# Side-chain swaps in a minibinder against Rpo3

The starting design was a 70-residue minibinder that laid three helices against Rpo3, a DNA-directed RNA polymerase subunit from an unclassified Cenarchaeum. All structures and binding effects described here were predicted, and none was measured.

Target sequence: MYSVEVIDKGDTSITIRMNGFPIQYANALRRICLNGVPTFAIETVDVIENTSIFADEYLAHRLALVPLTTPPDKYSMPDESDSEEEDIYSSCSVMLVLDSGKTDQTTDVTSARLSSEDPDVRPVNDNIPIATLAPMQKVVMECHARLGRGTEHAKWNSANISVLTGTEEDGFELKVETAGSLNPADIIVAGMKELSVRLEDFRQVIG

Starting design: SADYSGMSIAEIIEYELNELMRLPDALRDAFASGELTRAAVERLIRRLPDDDAGQDDKAILRYLLSFAPQ

Here is the predicted structure of the unmutated complex.
Amino acid sequence: MYSVEVIDKGDTSITIRMNGFPIQYANALRRICLNGVPTFAIETVDVIENTSIFADEYLAHRLALVPLTTPPDKYSMPDESDSEEEDIYSSCSVMLVLDSGKTDQTTDVTSARLSSEDPDVRPVNDNIPIATLAPMQKVVMECHARLGRGTEHAKWNSANISVLTGTEEDGFELKVETAGSLNPADIIVAGMKELSVRLEDFRQVIG
Amino acid sequence: SADYSGMSIAEIIEYELNELMRLPDALRDAFASGELTRAAVERLIRRLPDDDAGQDDKAILRYLLSFAPQ
């Protein structure tokens, strides 16, 4: 007999209790919740204008590390899309525009200056620093975000914390703290679905 | 894909747990019918990599072997 119970749920974390769940599944779920659930991150950047002192590559790297919200079940991984046509952009990627503006003051450019074509895929907060510009400097960049997994690169990690405690006999507790891209409960749901897919893939390879 | 309309988050998590746990029952039946063999699972285990993800997969497959007849 197996069961699951939500024993604590907050804005940034969730704890579930799992009874009758084998340790092998519990440990796999723990790892998938950490770095196996797809999340959005900026992958490529088209530089429209950069009159700052920062190299294009430095700014692109900063942008790649900005955590983006990820709507569940709305987009597909590029290699999991069933389309090889023009629909790949609309099904797999989201454009965000960084526009610093141009002023006669020293300007701190943060994630607040990233405007997304999809309001569901945006910086998790407005306070993420990107650069400080001198007066009359300007940065305009077109950023292309896609889904990826933390197993490919840590910028795609879904969780900051994924901790399993307990035993098969006493039941397991799994605590997941989001990295910000997904609500904590959505990480759990996505993790269970990802594990199910992995198990079905085993079935088909064996059979 | 599942339709979660009208479900609480706790109900959604329980639903996905139940879906996840259906595979052990299906594998038990496949072993009993001979559709799946211990040898086939053991061959898959040998092909998996030894990194952290591959070790998780091997541990799961060894757990599933517990449903195979001797």

Binder helix 1 ran along a largely hydrophobic strip that included target V4, F21, Y25 and M192. Helix 2 reached target F202 and I206. On helix 3, binder I60 sat among target Q24, Y25, A28 and L199, while binder D56 and D57 formed salt bridges with target R31 and R198, respectively.

Each design was made from the best one so far, called the baseline, and compared with it. Swaps always refer to binder residues.

## Y4L/I60Q

Introducing Y4L/I60Q gave a large decline in predicted binding. The binder could no longer be placed reliably, so its new contacts were unknown. Binder Y4, in a loop, had rested on target V189. Putting a polar amide into the partly hydrophobic site of binder I60 may have been costly, but neither swap was tested alone. Both were dropped.

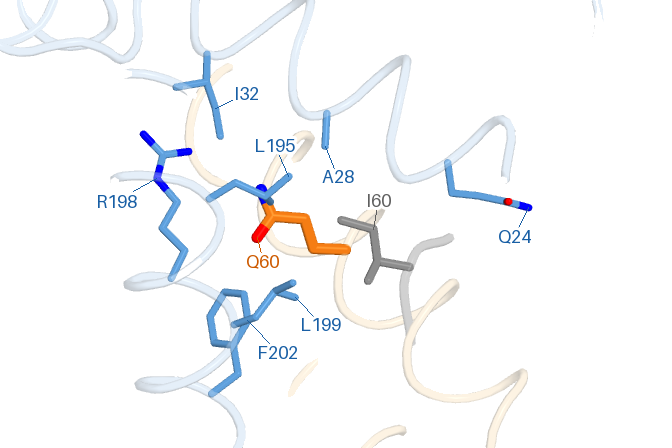
I60Q near target Q24, A28, L199 and F202, with the old side chain gray, the new one orange and target residues blue. Dashes in these pictures mark polar contacts in a single prediction; a bond that most other predictions lack is treated as absent in the text.

## I13L

When I13L was introduced, the modelled complex was tighter. This helix 1 position touched target V4, I188 and M192 both before and after. Leucine branches farther from the backbone and generally suits helices better, but the unchanged partners left the gain without a clear explanation. I13L entered the baseline.

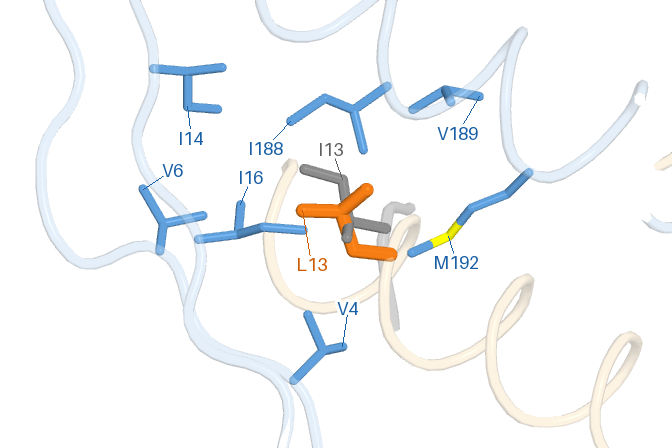
I13L among target V4, I188, V189 and M192.

## I60V/L61E

With I60V/L61E in place, the binder was predicted to underperform the baseline. On helix 3, the smaller valine kept target Q24 and Y25 but exchanged F202 for L199. Glutamate lay against target F202, as leucine had. A charge beside that nonpolar ring was a plausible penalty, though the valine could also have contributed. The pair was discarded.

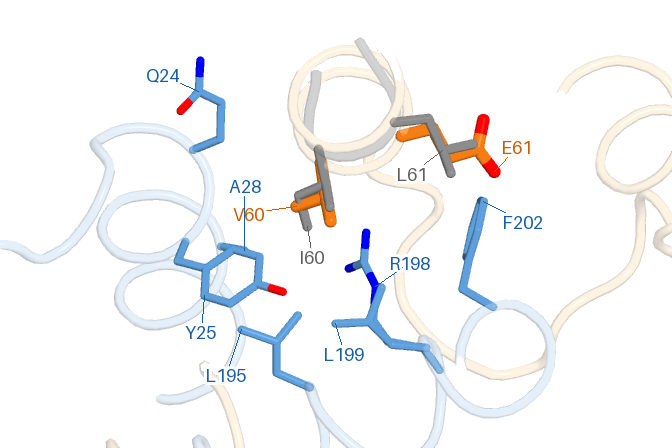
I60V/L61E beside target Q24, Y25, L199 and F202.

## E16W/E19D

The E16W/E19D variant roughly kept the baseline's predicted affinity. On helix 1, tryptophan retained target M192 and K193 and added S196. Aspartate formed a hydrogen bond to that serine, which binder E19 had only grazed. The added contacts brought no net benefit, and neither swap was kept.

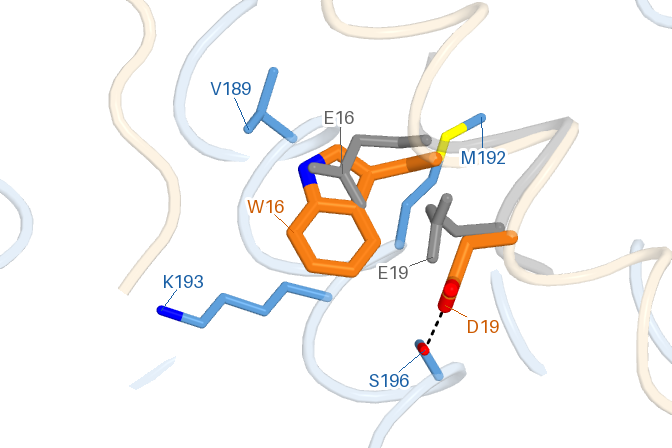
E16W/E19D near target M192, K193 and S196.

## E14Q/D57N

Introducing E14Q/D57N improved computed binding. Binder E14 had scarcely reached target V4, whereas glutamine lay against target S3 and V4 and hydrogen-bonded to the backbone of Y2 and V4. An amide can both donate and accept hydrogen bonds, which probably suited this stretch of backbone better than a carboxylate.

On helix 3, asparagine replaced the salt bridge to target R198 with a hydrogen bond and stayed against F202. The two contributions could not be separated, and both swaps joined the baseline.

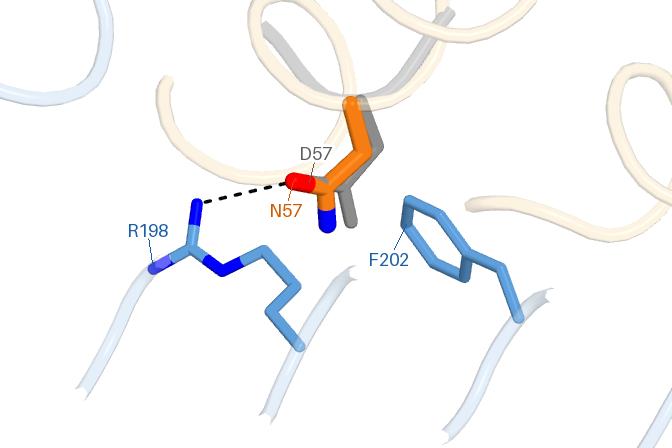
D57N beside target R198 and F202.

## P24H

When P24H was introduced, the predicted complex became tighter. Proline had only brushed target Y25, while histidine rested against it and made a hydrogen bond. Removing a proline may also have relieved strain in helix 1. P24H was carried forward.

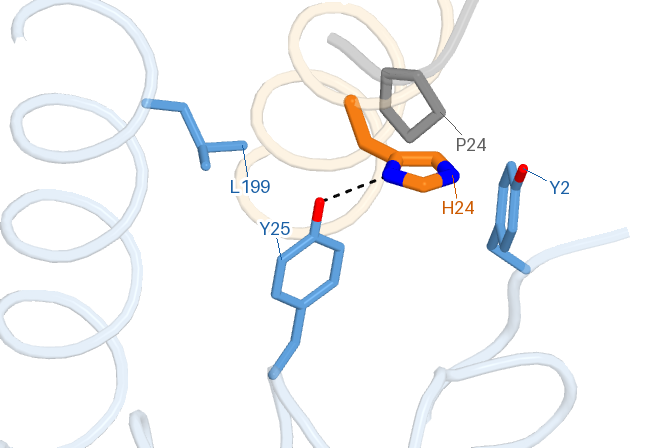
P24H near target Y2, Y25 and L199.

## L17A/Y63H

With L17A/Y63H in place, the binder about matched the baseline in predicted binding. Alanine on helix 1 lost target Y2, S3 and V4 but retained F21 and M192. Histidine on helix 3 met target P22 and Q24, as tyrosine had. The surviving contacts apparently sufficed, but the pair was not adopted.

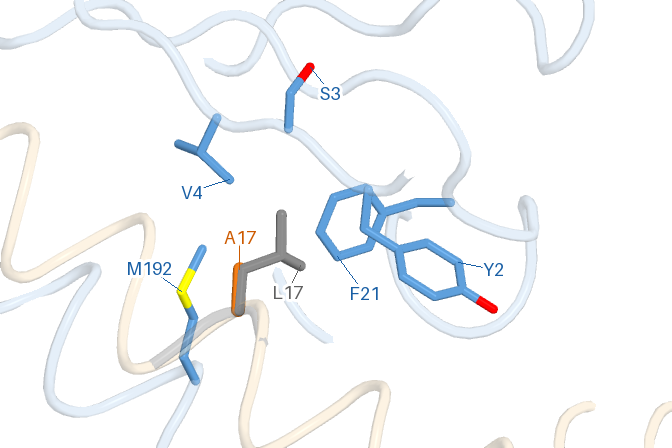
L17A among target Y2, V4, F21 and M192.

## I9V/H24M

The I9V/H24M variant lost predicted affinity. Valine, early in helix 1, preserved the contacts with target K9 and A185. Methionine still touched target Y25 but lacked histidine's hydrogen bond, and binder Q14 lost its bond to target Y2. This suggested that polar bonding mattered at position 24, although I9V could not be excluded as a cause. The baseline stood.

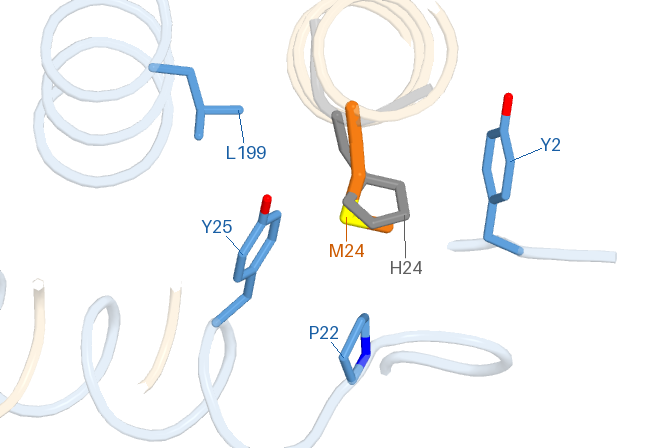
H24M near target Y2, P22 and Y25.

## A53D

Introducing A53D produced no real shift in predicted binding. Alanine on helix 3 had hardly touched target R31 and R198, and aspartate formed a salt bridge with the latter. The cost of stripping water from the charges may have offset their attraction. The swap was left out.

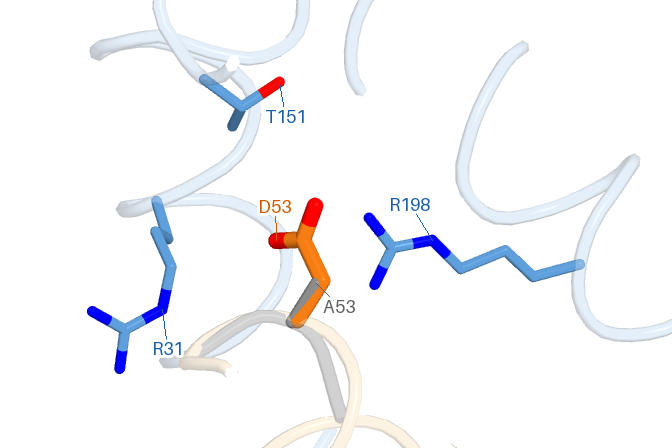
A53D near target R31 and R198.

## L13I

When L13I was introduced, the modelled complex was about as tight as before. Restoring isoleucine kept target V4, I188 and M192 but lost V189. The contacts did not explain why reversing an earlier gain cost so little, so any preference for leucine remained uncertain. The baseline retained L13.

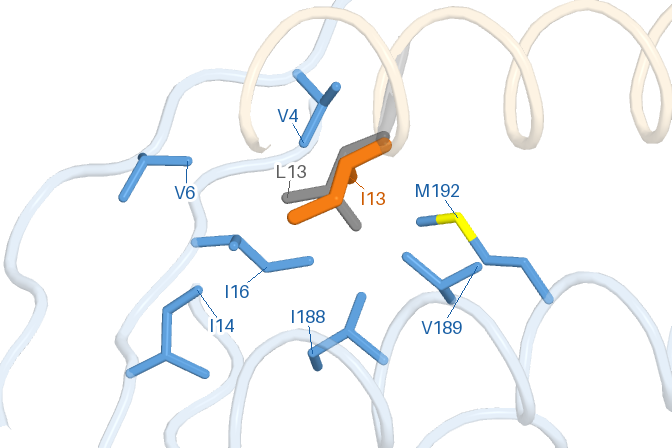
L13I among target V4, I188, V189 and M192.

## M21V/L61V

With M21V/L61V in place, computed binding was about level with the baseline. Binder M21 on helix 1 had touched target Y2, F21, P22 and Y25, whereas the shorter valine found no consistent partner. Binder V61 still reached target F202. New contacts elsewhere, including a hydrogen bond from binder D56 to target N27, may have compensated. Neither swap was retained.

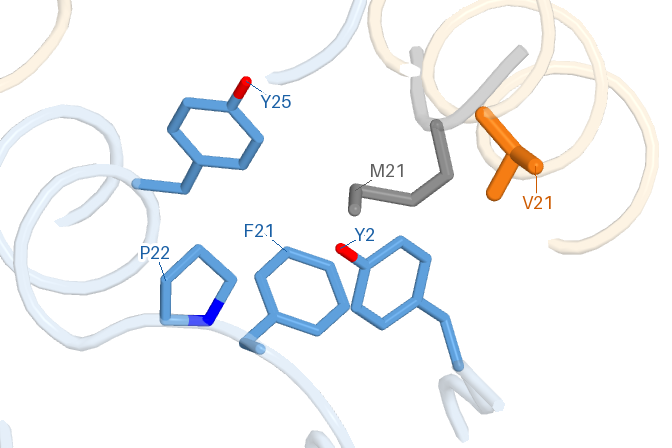
M21V near target Y2, F21, P22 and Y25.

## Y63H

The Y63H variant was predicted to keep roughly the baseline's affinity. The smaller ring held on to target Q24 and lost P22. As in the earlier pair, tyrosine seemed dispensable here, but the baseline did not change.

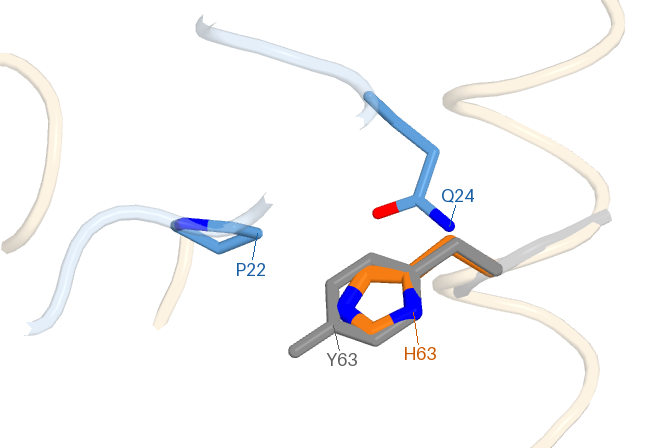
Y63H beside target P22 and Q24.

## L17A

Introducing L17A alone left predicted binding essentially unchanged. Alanine again gave up target Y2, S3 and V4 while keeping F21 and M192, suggesting that leucine's extra reach contributed little. The swap was not carried forward.

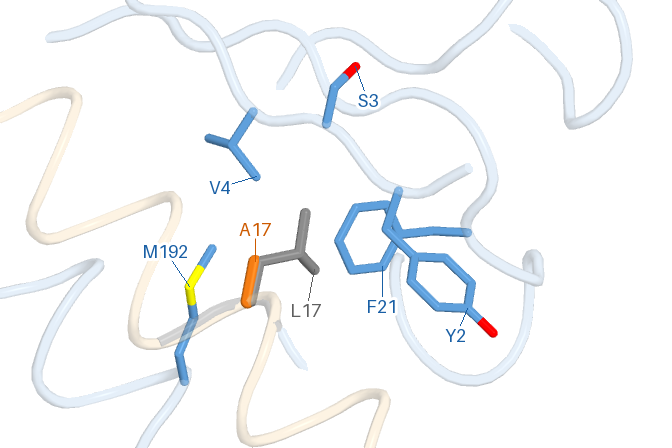
L17A with target Y2, S3, V4, F21 and M192.

## L61Y

When L61Y was introduced, the complex was little different in modelled strength. Tyrosine took over leucine's contact with target F202. Binder L27, F31 and V41 also reached that ring, while binder N57 lost it along with the hydrogen bond to target R198. These changes may have cancelled out, and leucine stayed.

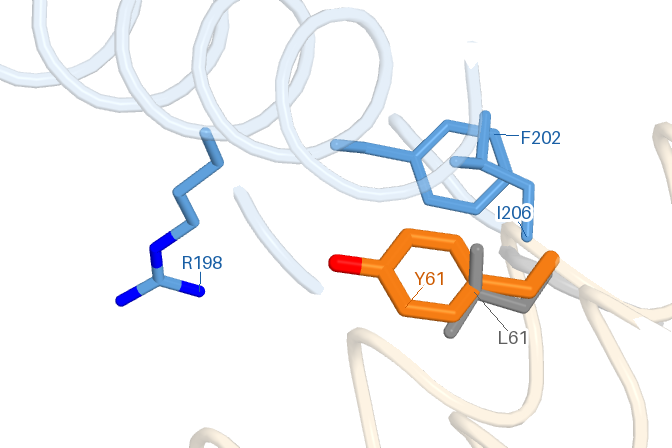
L61Y near target R198, F202 and I206.

## V41A

With V41A in place, the binder was expected to bind about as well as the baseline. Valine on helix 2 had leaned on target I206, which alanine only skimmed. That contact appeared to matter little, perhaps because binder L36 and L44 also covered the same residue. V41A was not adopted.

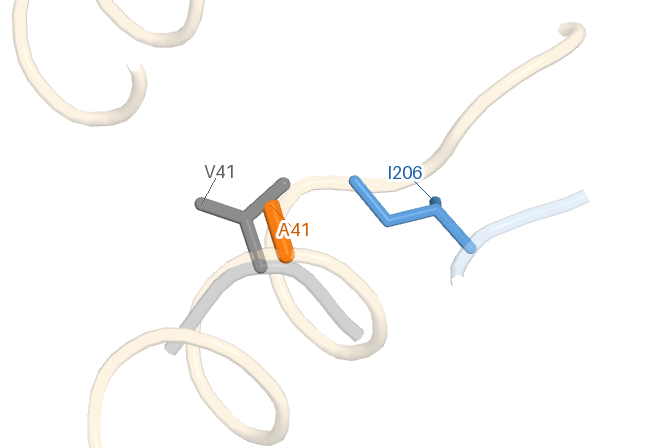
V41A beside target I206.

## The final design

The best design carried I13L/E14Q/P24H/D57N. It was predicted to bind far better than the starting design, and its interface was modelled with confidence.

Final sequence: SADYSGMSIAEILQYELNELMRLHDALRDAFASGELTRAAVERLIRRLPDDDAGQDNKAILRYLLSFAPQ

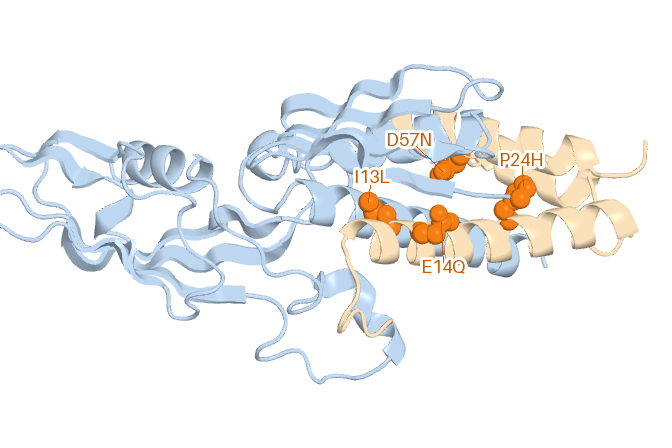
The final complex, with the target pale blue, the binder pale orange and side chains that differ from the start as orange spheres.

## What this target wants from a binder

The predictions favored a hydrophobic binding face supported by well-placed hydrogen bonds. Binder L13 and L20 covered the strip running from target V4 and M192 to F21 and L199, although isoleucine also served at position 13 in the final background. Binder I60 spanned target Y25 and F202, and binder D52 and D56 paired with target R31.

The favored polar changes were histidine at binder position 24, bonding to target Y25, and amides at 14 and 57, tested only together, bonding to the target's N-terminal backbone and R198. Binder positions 17, 21, 41 and 63 tolerated smaller side chains, and 61 accepted valine or tyrosine. Neither E16W/E19D nor an added salt bridge at 53 helped.

The predictions disfavored designs that put glutamine at binder position 60, placed a charge against target F202 from 61, or gave up the hydrogen bond at 24. Each of those warnings came from a double swap, so the blame remained an inference.